# Designing an antibody against a GGDEF domain-containing protein

Target, from Marinobacter: MSVIAIDFDHFKAVNDTHGHNVGDPVLVEVASVFRQFSRDRDLVARFGGEEFVILLPGADLAEAFGCAERIRNAVEAMIIDGGDGLAVQVTVSVGVAEVNPLLESVEGAVKRADRSLYEAKAGGRNRVCGYDVPAGKALPT

Starting antibody Fv, numbered sequentially along each chain: VH: QVQLVQSGAEVKKPGSSVKVSCKASGGSFRDSINSWVRQAPGQGLEWMGGIFPFSGNTNYAQKFQGRVTITADESTSTAYMELSSLRSEDTAVYYCARTEFGEPYFAFWGQGTLVTVSS VL: DIQMTQSPSSLSASVGDRVTITCRASQSVYDDLNWYQQKPGKAPKLLIYAADNLESGVPSRFSGSGSGTDFTLTISSLQPEDFATYYCQQDDGQPLTFGQGTKVEIK

Nothing here was measured; all structures and outcomes are computed predictions.

## 1. CDR-H2 and CDR-L3

Heavy S55 hydrogen-bonds to target E119, and light D91 grazes target R125. Do S55I and D91L make a weaker predicted binder?

Yes, far weaker, with no reliable pose. Both put hydrocarbon near charged target residues, a plausible cost. The starting design remains the running best.

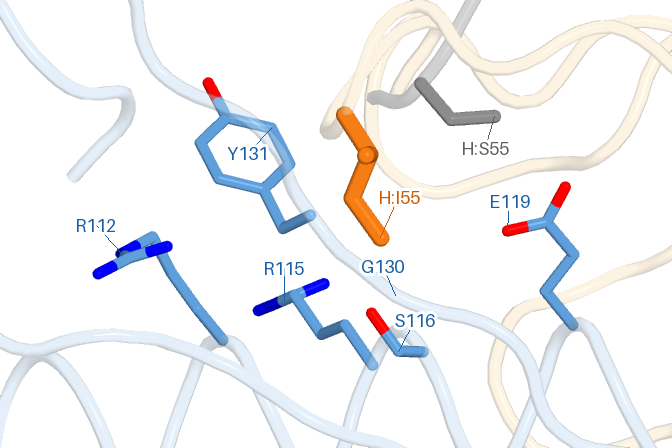
Heavy S55I near target R115 and E119, with the old side chain gray, the new one orange and target residues blue. The close-ups each come from a single predicted structure, whose polar contacts are dashed; a bond that most other predictions lack is treated as absent in the text.

## 2. CDR-H1 and CDR-H3

Heavy D31 forms a salt bridge with target R115. Heavy I33 packs against target Y118, which heavy S32 and G102 brush. Do D31E, S32V, I33F and G102V hold the target more firmly in the model?

No, much less firmly, and the placement is uncertain. All four replacements add bulk, possibly crowding the target helix that carries R115 and Y118.

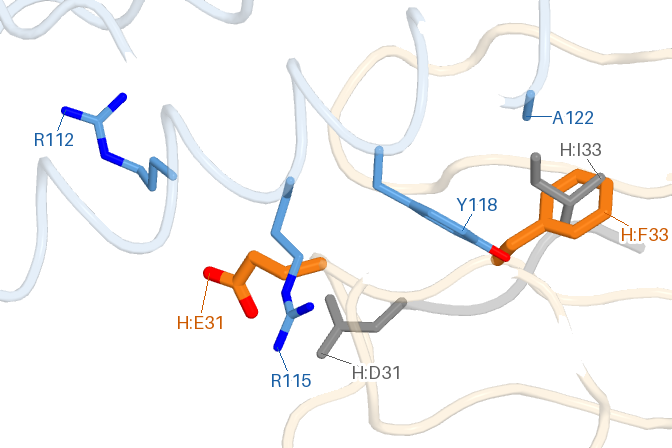
Heavy D31E and I33F near target R115 and Y118.

## 3. The heavy loops and CDR-L3

Heavy I33, F52 and, marginally, E103 meet target Y118, with F52 also covering R115 and E119. Light Q94 hydrogen-bonds to the backbone of target A122. Could I33V, F52Y, E103M and Q94L weaken the interaction?

Yes, the prediction falls sharply. Without a dependable pose, the loss cannot be traced to any one replacement.

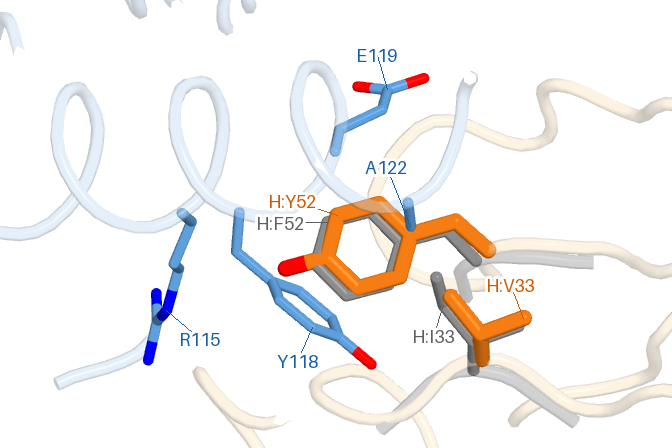
Heavy F52Y and I33V near target R115, Y118 and E119.

## 4. CDR-H2 and CDR-H3

Heavy F54 rests against target R112, R115 and Y131, while heavy T99 hydrogen-bonds to Y118. Is a candidate with F54N and T99E predicted to be weaker?

Yes. E99 keeps the Y118 bond, and N54 bonds to target Y131 and the D132 backbone but leaves both arginines. New contacts from heavy R30 and N57 to target D132, P134 and A135 apparently fail to compensate for the lost aromatic packing.

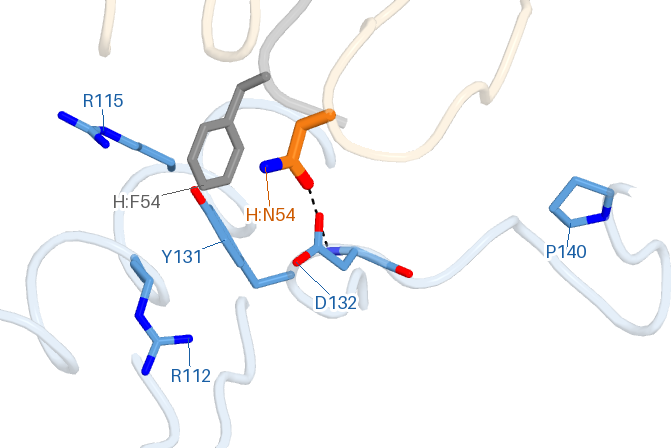
Heavy F54N near target R112, R115, Y131 and D132.

## 5. CDR-H1, CDR-H2 and CDR-L3

Heavy R30 touches target P140, heavy S32 skims Y118, and heavy N57 hydrogen-bonds to E119. Light D92 bonds to target H10 and pairs with R125. Do R30T, S32Y, N57Y and D92S tighten the predicted grip?

No, it loosens greatly, and no convincing pose emerges. Serine cannot replace the salt bridge of D92, which may be part of the cost.

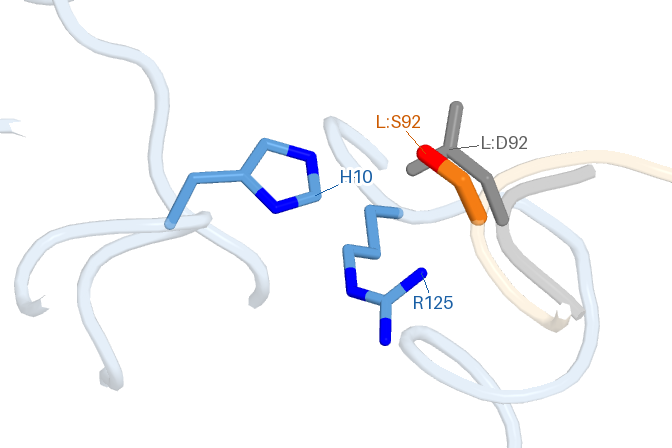
Light D92S near target H10 and R125.

## 6. CDR-H2

Heavy F52 lies across target R115, Y118 and E119. Could F52Y alone weaken the interaction?

Unlikely; the model ranks it stronger, and it becomes the running best. Y52 packs against the same three residues, so the contacts do not explain the gain. A hydroxyl may suit these polar surroundings.

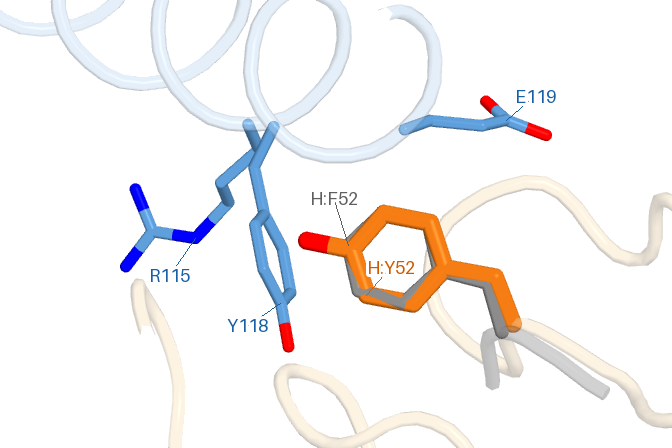
Heavy F52Y near target R115, Y118 and E119.

## 7. CDR-H1, CDR-H3 and CDR-L1

Heavy I33 and F101 flank target Y118, F101 also reaches D114 and R115, and the heavy E103 backbone bonds to Y118. Light D32 engages target H10 and R125. Do I33F, F101L, E103D and D32E give a weaker predicted binder?

Yes, by a wide margin, with no trustworthy placement. Adding a ring at heavy 33 while removing one at 101 may spoil the fit around Y118.

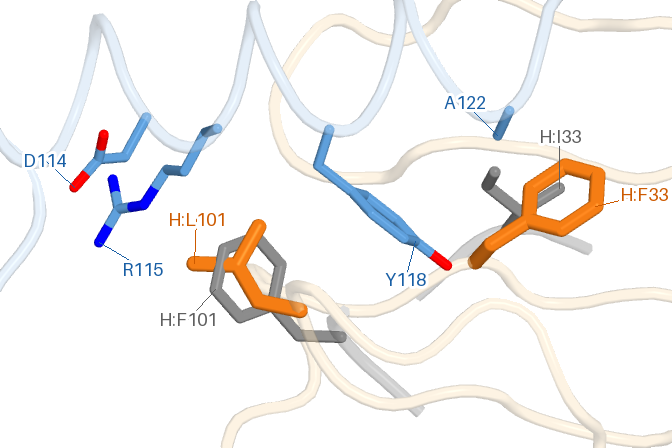
Heavy F101L and I33F near target D114, R115 and Y118.

## 8. CDR-H3 and CDR-L3

Heavy A107 has no lasting target contact. Light Q94 bonds to the target A122 backbone and touches G123. Do A107G and Q94L leave the target more firmly bound than the running best does?

Yes, in the prediction, and both are carried forward. L94 loses the hydrogen bond but stays against G123. Leucine may suit this small nonpolar patch, or glycine may relax CDR-H3; the pair does not reveal which matters.

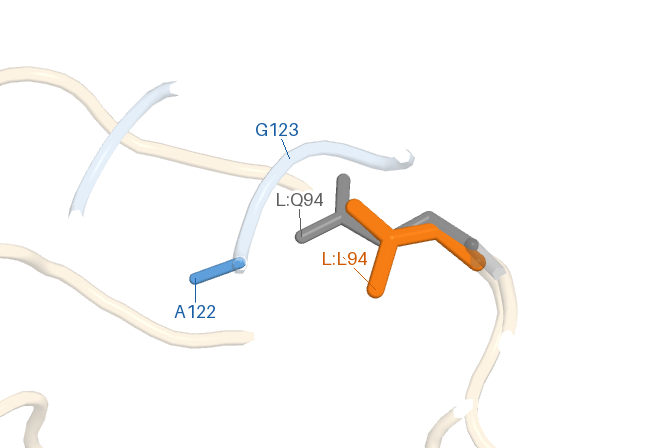
Light Q94L near target A122 and G123.

## 9. The heavy loops

Heavy R30 now bonds to target Y131 and sits near the like charge of K137. Heavy D31 pairs with target R115, heavy F54 covers R112, R115 and Y131, and heavy G102 grazes Y118. Could R30L, D31L, F54Y and G102A weaken the interaction?

Yes, the model expects so. Both leucines reach target P140 and A102 meets Y118, but the salt bridge goes and Y54 misses R112. Heavy F101 also loses target D114 and R115, and heavy E100 its Y118 bond. These losses probably outweigh the new packing.

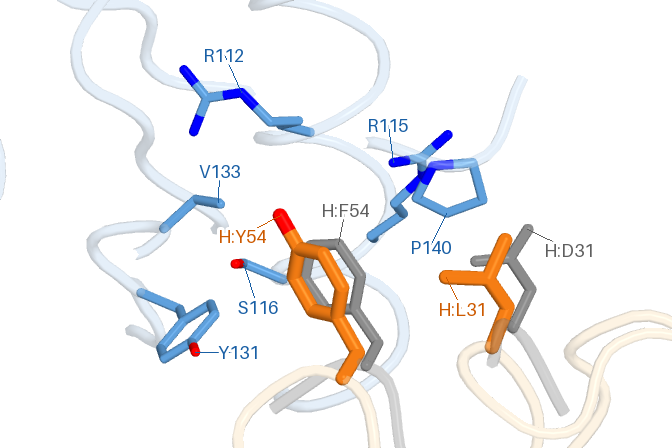
Heavy F54Y and D31L near target R112, R115, Y131 and P140.

## 10. CDR-H2 and CDR-L3

Heavy F54 still contacts target R112, R115 and Y131, and light D91 lies just within reach of R125. Do F54P and D91T make a weaker predicted binder?

Yes, much weaker, and the pose is unresolved. Proline removes the aromatic face and may distort the loop, though losing the charge of D91 could also matter.

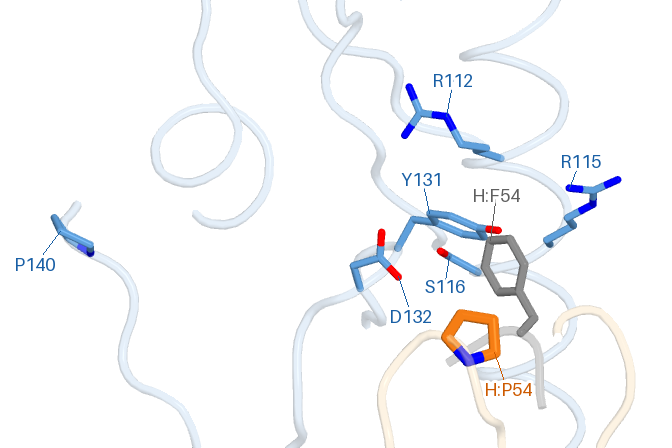
Heavy F54P near target R112, R115 and Y131.

## 11. CDR-H2, CDR-H3 and CDR-L3

Heavy Y52 here bonds to the target R115 backbone, and heavy T99 to Y118. Heavy F101 covers target D114, R115 and Y118, and light L94 touches G123. Do Y52F, T99R, F101Y and L94Q bind the target more firmly in the model?

No, less firmly. Y101 gains a bond to D114 and Q94 still touches G123, but F52 loses the backbone bond and R99 trades its Y118 bond for packing on target A122. Those lost bonds are plausible causes.

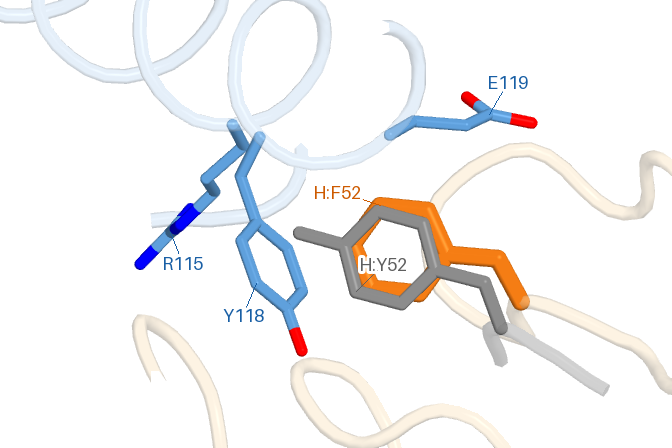
Heavy Y52F near target R115, Y118 and E119.

## 12. The heavy loops and CDR-L3

Heavy I33 and the heavy E100 backbone meet target Y118. Heavy F54 covers target R112, R115 and Y131, and light D92 holds H10 and R125. Could I33G, F54Y, E100Y and D92Y weaken the interaction?

Yes, the predicted loss is large, leaving no credible pose. Removing a packing side chain and a salt bridge together may be too much.

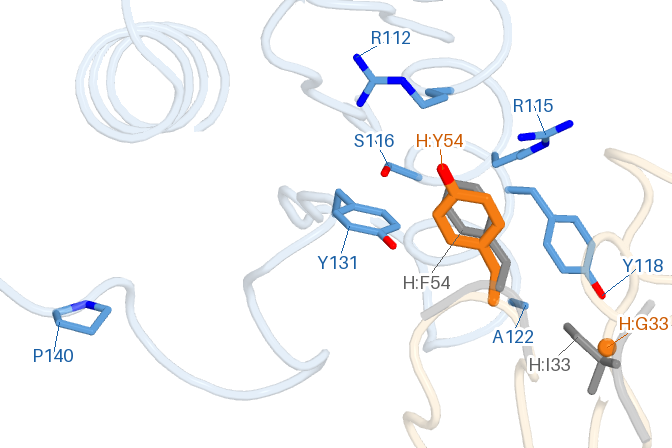
Heavy F54Y and I33G near target R112, R115 and Y118.

## 13. CDR-H1, CDR-H3 and CDR-L1

Heavy I33 touches target Y118, heavy F101 covers D114, R115 and Y118, and heavy P104 makes no stable contact. Light D32 bonds to target H10 and pairs with R125. Do I33L, F101Y, P104L and D32Q make a weaker predicted binder?

Not weaker; stronger, in fact, and all four join the running best. L33 and L104 each pack against target Y118 and A122. Y101 adds hydrogen bonds to the D114 side chain and the D114 and R115 backbone. Together these seem to outweigh Q32 slipping from its partners and heavy R30 losing its bond to target Y131.

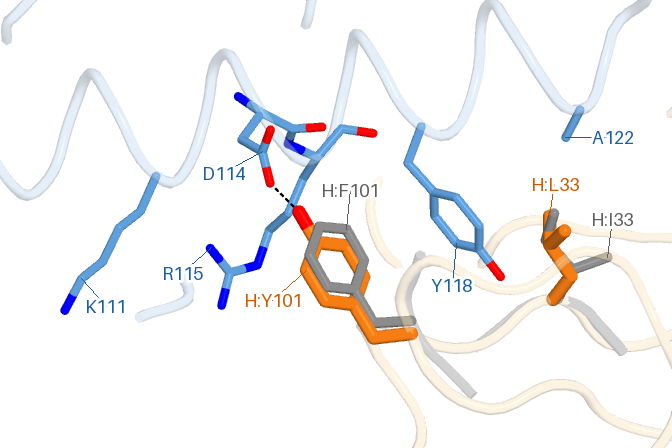
Heavy F101Y and I33L near target D114, R115, Y118 and A122.

## 14. The heavy loops

Heavy L33 and L104 meet target Y118 and A122. Heavy Y52 covers target R115, Y118 and E119, and heavy F54 covers R112, R115, Y131 and P140. Do L33F, Y52F, F54H and L104P firm up the predicted hold?

No, it weakens greatly, and the pose moves. F33 and P104 leave A122, F52 leaves R115, and H54 bonds to E119 but abandons both arginines. Fresh contacts around target Y131 to P134 apparently cannot repay the looser fit on the helix.

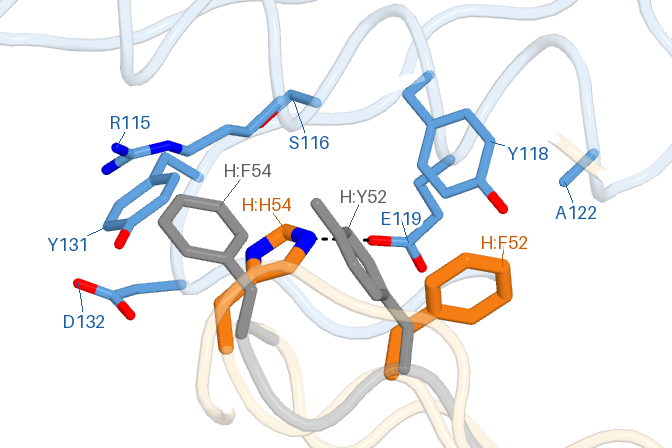
Heavy F54H and Y52F near target R115, Y118, E119 and Y131.

## What this target wants

Candidate 13 is the overall best, predicted to be far better than the start, with a confidently modelled interface. It carries heavy I33L, F52Y, F101Y, P104L and A107G, and light D32Q and Q94L.

Its sequence: VH: QVQLVQSGAEVKKPGSSVKVSCKASGGSFRDSLNSWVRQAPGQGLEWMGGIYPFSGNTNYAQKFQGRVTITADESTSTAYMELSSLRSEDTAVYYCARTEYGELYFGFWGQGTLVTVSS VL: DIQMTQSPSSLSASVGDRVTITCRASQSVYDQLNWYQQKPGKAPKLLIYAADNLESGVPSRFSGSGSGTDFTLTISSLQPEDFATYYCQQDDGLPLTFGQGTKVEIK

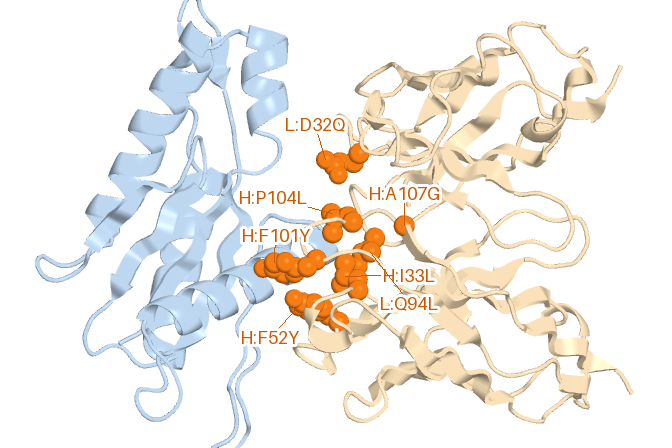
The final complex, with the target pale blue, the binder pale orange and side chains that differ from the start as orange spheres.

The predictions favor a close fit to the target helix spanning R112 to G123. They favor tyrosines at heavy 52 and 101 around target R115 and Y118, and phenylalanine at heavy 54 against R112, R115 and Y131. Leucines at heavy 33 and 104 and light 94 cover the patch formed by target Y118, A122 and G123. Only Y52 is shown to help on its own.

The favored designs also keep acids at heavy 31 and light 92 for target R115 and R125, small polar residues at heavy 55 and 57 for E119, and heavy T99 for Y118. The predictions argue against phenylalanine at heavy 33, replacing heavy F54, and removing the charge of light D91 or D92, although each of these appears only alongside other replacements.